Shaping an antibody against an iron-molybdenum cofactor biosynthesis domain

A leucine at the end of a short helical stretch lay at the heart of this binding site, with aromatic rings, prolines and an arginine around it. The target was a dinitrogenase iron-molybdenum cofactor biosynthesis domain-containing protein from the TACK group of archaea, possibly just one domain of it. All structures and outcomes here were predicted by a model, and none was verified by experiment.

Target sequence: MEKIAIPAKGPEGLDALTFGQPIYAPFFTIVTIEGGEVKEVEVIRNPASALLPYRGPSLASWLKHMGVSVVIAISFPEDVIYSLTSWGIKPVFIVGKRVRELLEAYLSALK

Starting antibody Fv: VH: EVQLQESGPGLVKPSETLSLTCTVSGDSITNHFGNWIRQPPGRALEWMGYIDIFGHTQYSLSLRSRITISRDTSKNQYSLRLSSVTAADTAMYYCALLDYKWGVLAYWGQGTTVTVSS VL: DIVLTQSPSSLSASVGDRVTITCRASESIDKYGVNDLHWFQQKPGKAPKLLIYLADSLQSGVPSRFSGSGSGTDFTLTISSLQPEDFATYYCQQSSDFSITFGQGTKLEIK

Predicted starting complex, target first:
Amino acid sequence: MEKIAIPAKGPEGLDALTFGQPIYAPFFTIVTIEGGEVKEVEVIRNPASALLPYRGPSLASWLKHMGVSVVIAISFPEDVIYSLTSWGIKPVFIVGKRVRELLEAYLSALK
Amino acid sequence: EVQLQESGPGLVKPSETLSLTCTVSGDSITNHFGNWIRQPPGRALEWMGYIDIFGHTQYSLSLRSRITISRDTSKNQYSLRLSSVTAADTAMYYCALLDYKWGVLAYWGQGTTVTVSS
Amino acid sequence: DIVLTQSPSSLSASVGDRVTITCRASESIDKYGVNDLHWFQQKPGKAPKLLIYLADSLQSGVPSRFSGSGSGTDFTLTISSLQPEDFATYYCQQSSDFSITFGQGTKLEIK
Repeated sequence: MEKIAIPAKGPEGLDALTFGQPIYAPFFTIVTIEGGEVKEVEVIRNPASALLPYRGPSLASWLKHMGVSVVIAISFPEDVIYSLTSWGIKPVFIVGKRVRELLEAYLSALK
Repeated sequence: EVQLQESGPGLVKPSETLSLTCTVSGDSITNHFGNWIRQPPGRALEWMGYIDIFGHTQYSLSLRSRITISRDTSKNQYSLRLSSVTAADTAMYYCALLDYKWGVLAYWGQGTTVTVSS
Repeated sequence: DIVLTQSPSSLSASVGDRVTITCRASESIDKYGVNDLHWFQQKPGKAPKLLIYLADSLQSGVPSRFSGSGSGTDFTLTISSLQPEDFATYYCQQSSDFSITFGQGTKLEIK
């Protein structure tokens, strides 16, 4: 079982436009994968964008608290890569417009 | 179901420390920001501060020299201490949880009145 | 701290009326199209109740006669057809700058 976070511009889940990088994303779409299949999709308001003053490290530790092991985005600031990997979270670079596109490309690469 | 209950002395003498406890049931406080909000009689709501899921605090500018918010995860409780109280600190005191999924104050206690008087 | 100013401070209205309450922020709270501006109803002797979150999202269990709109610095709570149980004080609240502030409140009296 794997939990994946993808930065999103809105709360539309897999149909949301992705946000260009994770640190200021208004939302995350959180996807639970089991056996290569999507089991659950959840949307959360990113607390690092509004409520947590130490954005990169706070994002990484908050995602770890949620049980996230992978973040998929079209770009990552270097300090965010460092923060994610220090918490054991894998940053994965995938180009796309919608959250679904990033997720499907990731799942295809696992096969 | 998440529920909150404030407790503590209803009467505090001027210059002393106001101390309140918020007991949370139905979920772990490690999943929420714990907030304290007060309301003087007939007046507006005033946010005092929160403690985040990592135990770090943010306080309102007007109170930050006198306020301490803490938590005890083993008792699932938040605490408020406000030092050097005056009559201006007489209010209804609420604890409330930020739902970290949406960042909103969705869960409130019923409140407890504290009077600062000789 | 961001100051929220509500207008009017009080009003009287009849059952069935359309009521509009405004909230103005001292600086923009817009972050990438998301506004952490929320509306609460408080009845005498009771804790505040969340009505609207993120400017325009209706909280679960809140009647659809309540709606929110606005962005940046100017926000509006609307009650489309006032009911007797809507007698209360209404507050706006923001959480966009690592602090939380409330407006001064709007007392709504039913004629």

Antibody residues are marked heavy or light and numbered sequentially along each chain; all others belong to the target. Each design was built from, and compared with, the best so far, called the incumbent.

At the start, the central leucine, Leu51, and its neighbor Leu52 were contacted by heavy Phe33 and light Phe98. Heavy Trp102, light Val34 and light Leu54 gathered on Phe27, while light Asp36 formed a salt bridge with Arg45.

The first design, heavy Asn31→Tyr/heavy Phe54→Asn/light Val34→Glu, was a much poorer predicted binder. Heavy Asn31 had hydrogen-bonded to His65, heavy Phe54 had rested on Ser61 and Trp62, and light Val34 had lain against Pro26, Phe27 and Arg45. The mutant could not be placed reliably, so its contacts were unknown. Making two hydrophobic contacts polar was a plausible cost, though no mutation could be blamed individually.

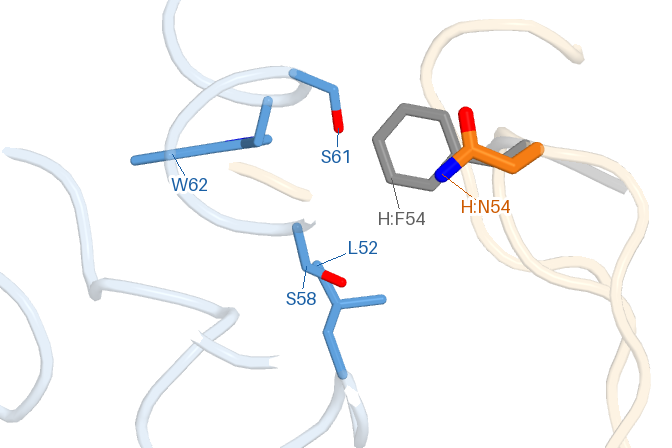
Heavy Phe54→Asn near Leu52, Ser58, Ser61 and Trp62, with the variant laid onto the earlier pose; old side chains are gray, new ones orange and target residues blue. Throughout, dashed lines are the polar contacts of just the one model drawn; the description keeps to bonds found in a majority of the models.

With heavy Gln58→Phe/heavy Lys101→Arg, predicted affinity decreased. Heavy Gln58 had only grazed Pro53, but heavy Lys101 in CDR-H3 had packed against Glu42 and Ile44, paired its charge with Glu42 and made a backbone-to-backbone hydrogen bond with Arg45. No dependable pose emerged. Arginine kept the charge, so either its broader tip or the new ring may have fitted badly.

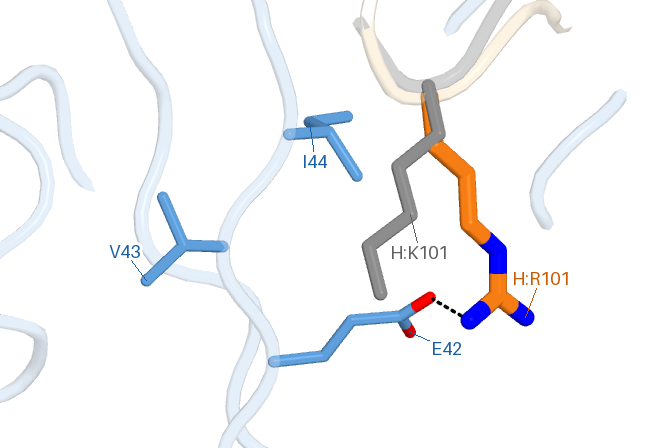
Heavy Lys101→Arg beside Glu42, Val43 and Ile44.

Light Asp97→Thr/light Ile100→Leu was predicted to be beneficial and became the incumbent. Both positions lay in CDR-L3. Light Thr97 brushed Ala50 and Leu51, where the aspartate had brushed only Ala50, and light Leu100 came just within reach of Leu51. Elsewhere, heavy Phe54 gained Ser58, heavy Tyr100 hydrogen-bonded to Glu42, and light Lys31 no longer sat near the like charge of Arg55. Light Phe98 lost its contact with Arg55 and its backbone bond to Ala50. Removing a charge beside a nonpolar patch may have helped, but the direct contacts were too faint to settle it.

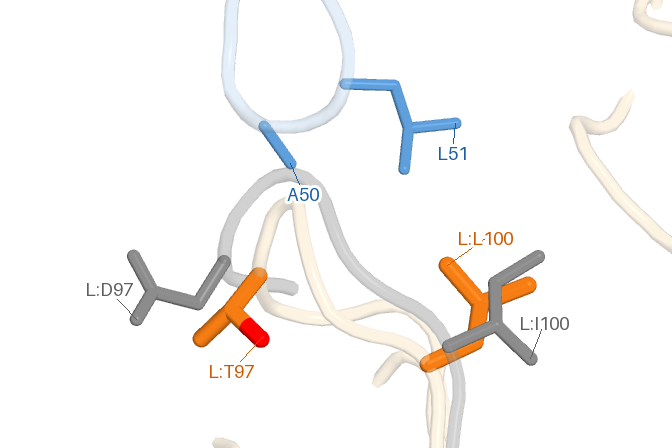
Light Asp97→Thr/light Ile100→Leu with Ala50 and Leu51.

Predicted affinity fell sharply with heavy Phe33→His/light Asp36→Glu, and the model found no convincing pose. Heavy Phe33 had covered Leu51 and Leu52, and light Asp36 had paired with Arg45. Both mutations looked conservative, yet histidine offered the leucines a more polar ring, and glutamate's extra carbon could have misplaced the salt bridge.

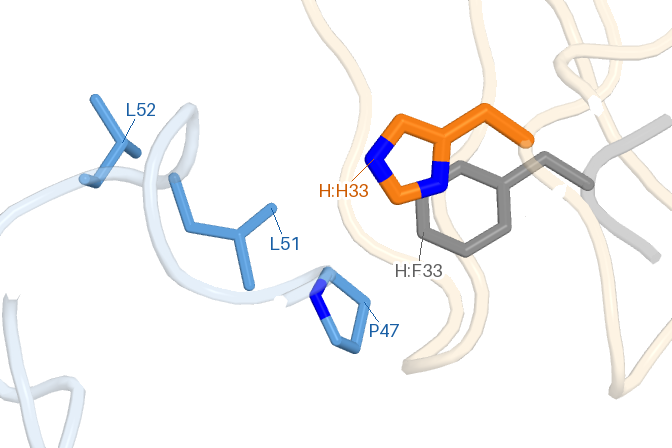
Heavy Phe33→His near Pro47, Leu51 and Leu52.

Heavy Thr30→Asn/light Tyr32→Arg/light Phe98→His was predicted to be strongly deleterious. Heavy Thr30 had bonded to His65 through its backbone, light Tyr32 had leaned on Phe19 and Tyr24, and light Phe98 had spanned Ala50, Leu51, Leu52 and Pro53. The new pose was uncertain, but charged or polar groups were probably poor substitutes on these two hydrophobic surfaces.

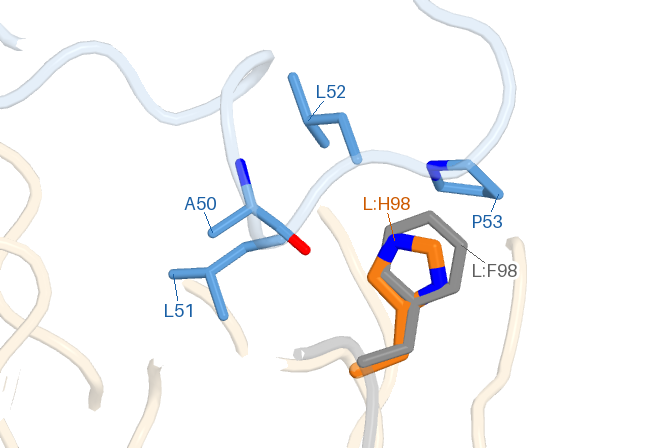
Light Phe98→His with Ala50, Leu51, Leu52 and Pro53.

The combination light Tyr32→His/light Ser95→Ile/light Phe98→Trp was predicted to be neutral, and the incumbent stayed. Light His32 kept Phe19 but lost Tyr24, and light Trp98 held no consistent contact. However, light Ile95 packed against Leu51, which the serine had hardly reached, and heavy Leu98 also closed on it. Heavy Phe54 left Ser58, and light Lys31 approached the like charge of Arg45. New cover for Leu51 may have offset the losses, suggesting that light Phe98 was not the only way to engage this patch.

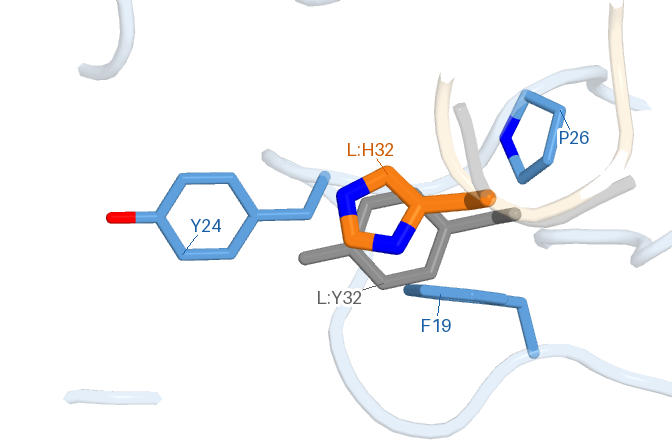
Light Tyr32→His beside Phe19, Tyr24 and Pro26.

Heavy Asn31→Tyr/light Val34→Ser gave a far poorer predicted binder, with no trustworthy pose. As in the first design, it replaced the asparagine that bonded to His65 and put a polar group where valine had met Pro26 and Phe27. Heavy Phe54 was intact this time, so changing these two CDR1 positions was enough for a large predicted loss, although their shares remained unknown.

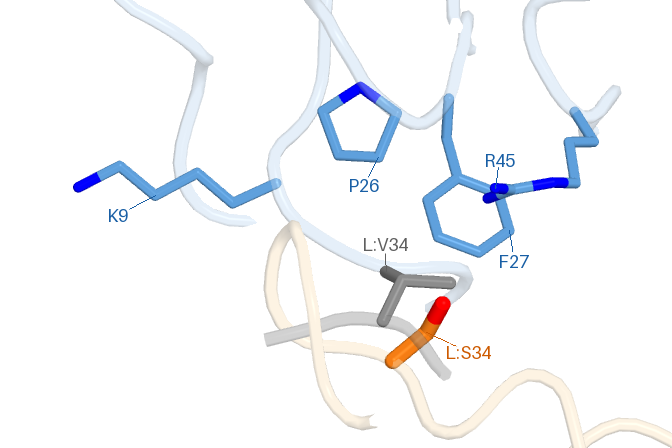
Light Val34→Ser among Lys9, Pro26, Phe27 and Arg45.

For light Ser95→Gly/light Phe98→Ile, predicted affinity decreased steeply. Light Ser95 had skimmed Ala50 and Leu51, while light Phe98 had covered the stretch from Ala50 to Pro53. The mutant's placement was unresolved. Isoleucine was hydrophobic but smaller than the ring, and glycine could supply no compensating packing and may have loosened the loop.

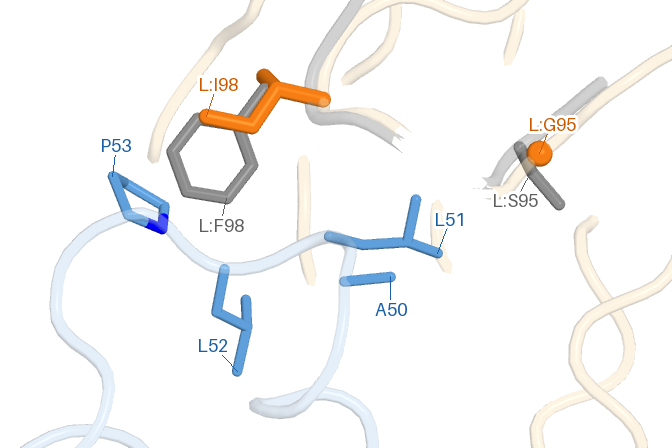
Light Ser95→Gly/light Phe98→Ile near Ala50, Leu51, Leu52 and Pro53.

Heavy Leu98→Phe/heavy Tyr100→Lys made a better predicted binder, and both CDR-H3 mutations were carried forward. Heavy Phe98 packed against Leu51, which the leucine had scarcely touched. Heavy Lys100 gave up the tyrosine's bond to Glu42 and its contact with Met66, and merely grazed Trp62. Light Tyr32 gained Pro26 and light Val34 gained Arg45, while heavy Phe54 lost Trp62. Fuller burial of Leu51 was the likeliest explanation, though the mutations were not tested separately.

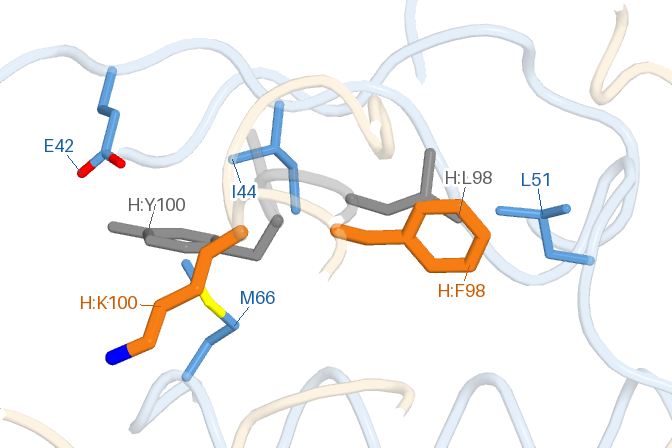
Heavy Leu98→Phe/heavy Tyr100→Lys with Glu42, Ile44, Leu51 and Met66.

A large drop in predicted affinity followed light Ser96→Asp/light Thr97→Asp. Both original residues had lightly touched Ala50, and the threonine also Leu51. No reliable pose was obtained. Two adjacent carboxylates would have been costly to strip of water beside this nonpolar surface, a reading consistent with the earlier predicted gain when light Asp97 was replaced.

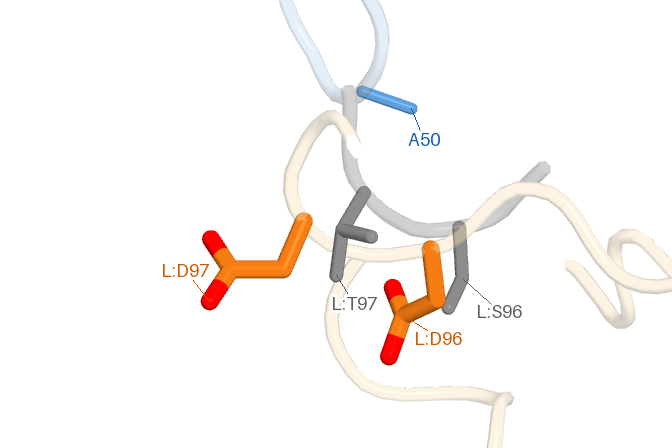
Light Ser96→Asp/light Thr97→Asp next to Ala50.

Light Ser95→Asp/light Thr97→Ser was also predicted to be highly deleterious, leaving the pose in doubt. Both positions had bordered Ala50 and Leu51. The aspartate again brought charge to that edge, and the serine removed threonine's methyl group. Apparently, even residues with faint contacts could matter, perhaps by shaping CDR-L3.

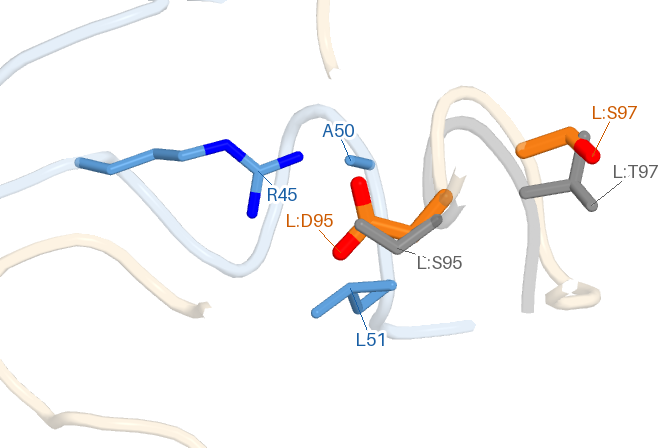
Light Ser95→Asp/light Thr97→Ser near Arg45, Ala50 and Leu51.

The design heavy Ile53→Leu/heavy Leu105→Met/light Thr97→Ser was a much poorer predicted binder. Heavy Ile53 had rested on Trp62, heavy Leu105 had made no steady contact, and light Thr97 had bordered Ala50 and Leu51. The model could not settle on a pose, and the old contacts did little to explain so large an effect. Isoleucine and threonine both branch at the beta carbon, so losing that branching may have altered the loops.

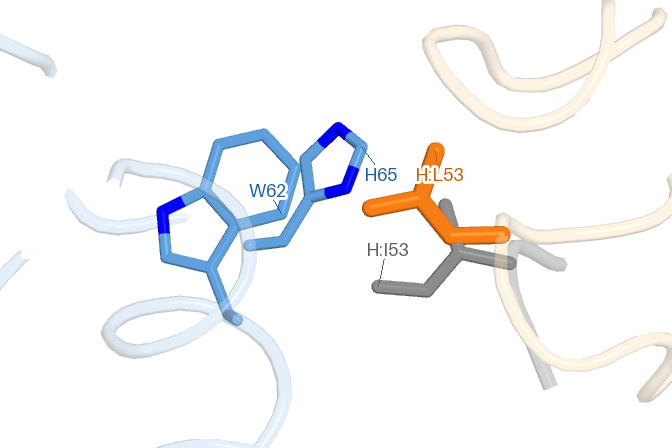
Heavy Ile53→Leu beside Trp62 and His65.

Predicted affinity decreased greatly with heavy Phe33→Lys/heavy Tyr50→Leu/light Lys31→Asn. Heavy Phe33 had packed against Leu51 and Leu52, heavy Tyr50 had hydrogen-bonded to the Leu51 backbone, and light Lys31 had grazed Ser49 and Ala50. No credible pose resulted. Lysine, like histidine before it, probably suited the leucines poorly, and a leucine side chain could not replace the tyrosine's hydrogen bond.

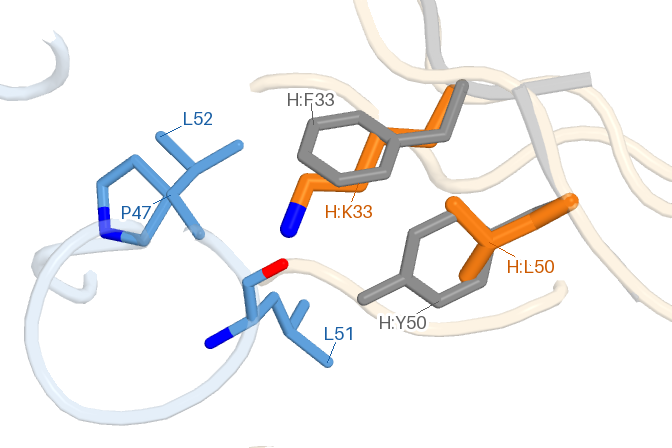
Heavy Phe33→Lys/heavy Tyr50→Leu near Pro47, Leu51 and Leu52, with the variant laid onto the earlier pose.

Heavy Asn31→Glu/heavy Lys100→Ile was predicted to be severely deleterious, and its pose was indeterminate. Heavy Lys100 had only brushed Trp62, whereas heavy Asn31 had both packed against and hydrogen-bonded to His65. Neither tyrosine nor glutamate had fared well in its place, hinting that a small neutral amide suited His65, though other mutations always accompanied them.

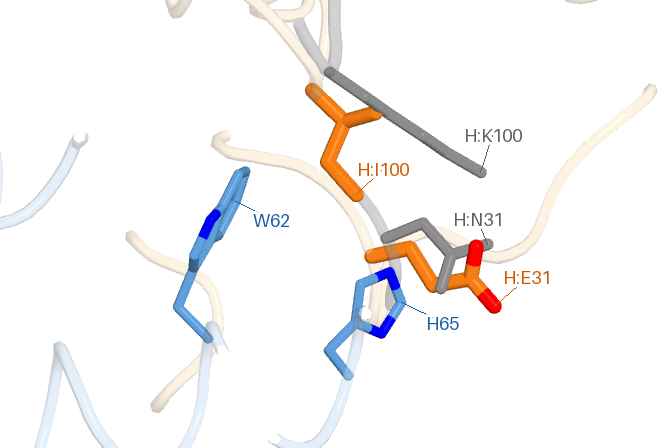
Heavy Asn31→Glu/heavy Lys100→Ile with Trp62 and His65.

With heavy Asp52→Trp/heavy Gly103→Gln/light Ser96→Ala, predicted affinity increased, giving a new incumbent. Heavy Trp52 in CDR-H2 kept the contact with Leu52 and reached Ser58. Heavy Gln103 lay against Arg45, Pro47 and Leu51, where glycine had hardly touched Leu51. Light Ala96 grazed Ala50 just as serine had. Heavy Phe33 gained Pro47 and heavy Thr30 bonded to His65 through its backbone, while heavy Ile53 lost Trp62 and heavy Lys101 lost Ile44. The two larger side chains probably filled space around the leucines, with the tryptophan also removing a charge there.

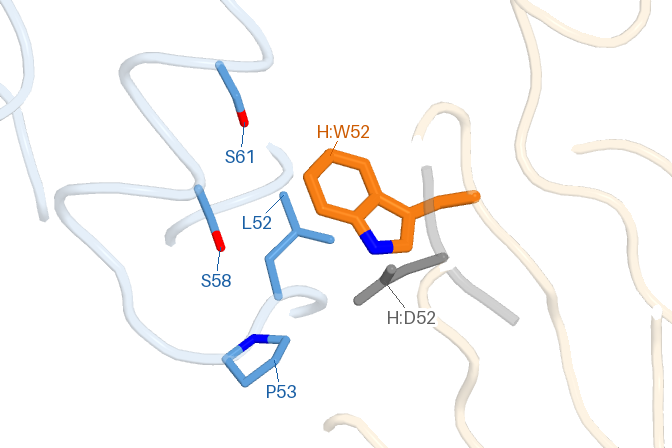
Heavy Asp52→Trp among Leu52, Pro53, Ser58 and Ser61.

Heavy Leu105→Met/light Tyr32→Asn left predicted affinity essentially unchanged and was not kept. Heavy Met105, like the leucine, made no steady contact. Light Asn32 retained Phe19 and lost Tyr24, just as histidine had, suggesting that the Tyr24 contact was dispensable. Tolerance of the methionine here also shifted suspicion for the earlier predicted loss toward heavy Ile53→Leu and light Thr97→Ser.

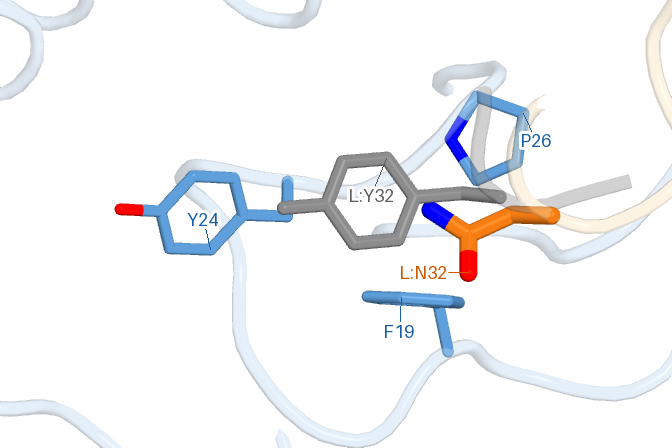
Light Tyr32→Asn beside Phe19, Tyr24 and Pro26.

Heavy Trp52→Asp/light Lys31→Arg produced a far poorer predicted binder. The restored aspartate held neither Leu52 nor Ser58, and light position 31 had no steady contact before or after. The pose shifted: heavy Ile53 and heavy Phe54 moved onto Pro47, and heavy Ile53 also onto Trp62. Heavy Phe33 lost Leu52, and both hydrogen bonds to His65 disappeared. This suggested that the tryptophan helped seat the incumbent, although an effect of the arginine could not be excluded.

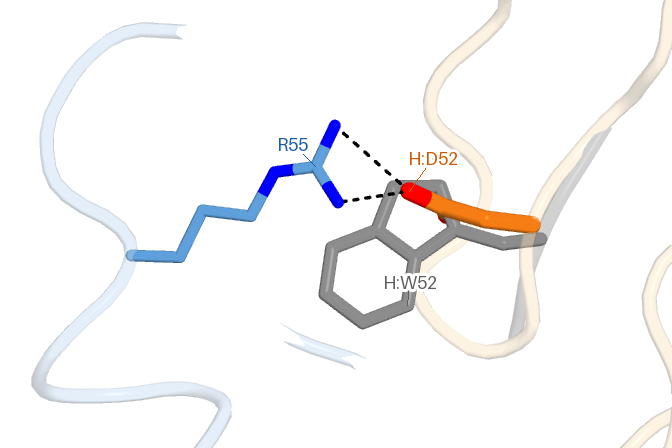
Heavy Trp52→Asp, with Arg55 drawn and the old binder laid onto the new pose.

The best design overall carried heavy Asp52→Trp/heavy Leu98→Phe/heavy Tyr100→Lys/heavy Gly103→Gln/light Ser96→Ala/light Asp97→Thr/light Ile100→Leu. It was a far better predicted binder than the start, with a moderately confident interface.

Final antibody Fv: VH: EVQLQESGPGLVKPSETLSLTCTVSGDSITNHFGNWIRQPPGRALEWMGYIWIFGHTQYSLSLRSRITISRDTSKNQYSLRLSSVTAADTAMYYCALFDKKWQVLAYWGQGTTVTVSS VL: DIVLTQSPSSLSASVGDRVTITCRASESIDKYGVNDLHWFQQKPGKAPKLLIYLADSLQSGVPSRFSGSGSGTDFTLTISSLQPEDFATYYCQQSATFSLTFGQGTKLEIK

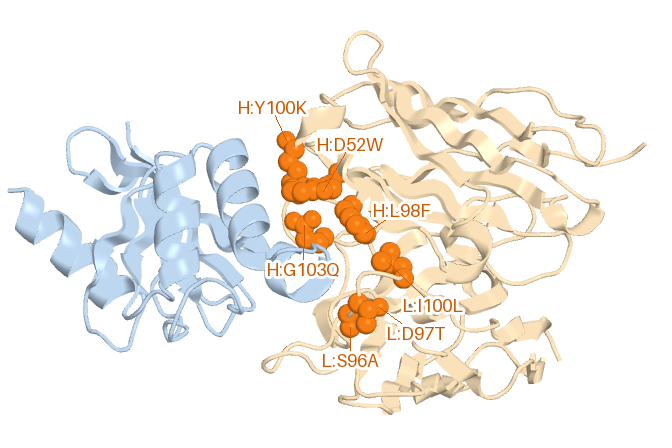
The whole final complex, with the target pale blue, the binder pale orange and side chains that differ from the start as orange spheres.

Above all, the predictions favored close, uncharged packing over Pro47 and the stretch from Ala50 to Pro53. That meant aromatic rings at heavy 33, 52 and 98 and light 98, glutamine at heavy 103, and heavy Tyr50 bonding to the Leu51 backbone. Around Phe27 they favored the hydrophobic heavy Trp102, light Val34 and light Leu54. The best design also kept its polar anchors: light Asp36 and the heavy Lys101 backbone at Arg45, and heavy Asn31 and the heavy Thr30 backbone at His65. Light 32 tolerated smaller neutral residues.

Because mutations always came in groups, these preferences remained inferences. The predictions disfavored acidic residues at light 95 to 97, serine in place of light Thr97, polar replacements for heavy Phe33 or light Val34, smaller side chains at light 98, and even modest changes to the side chains at the polar anchors.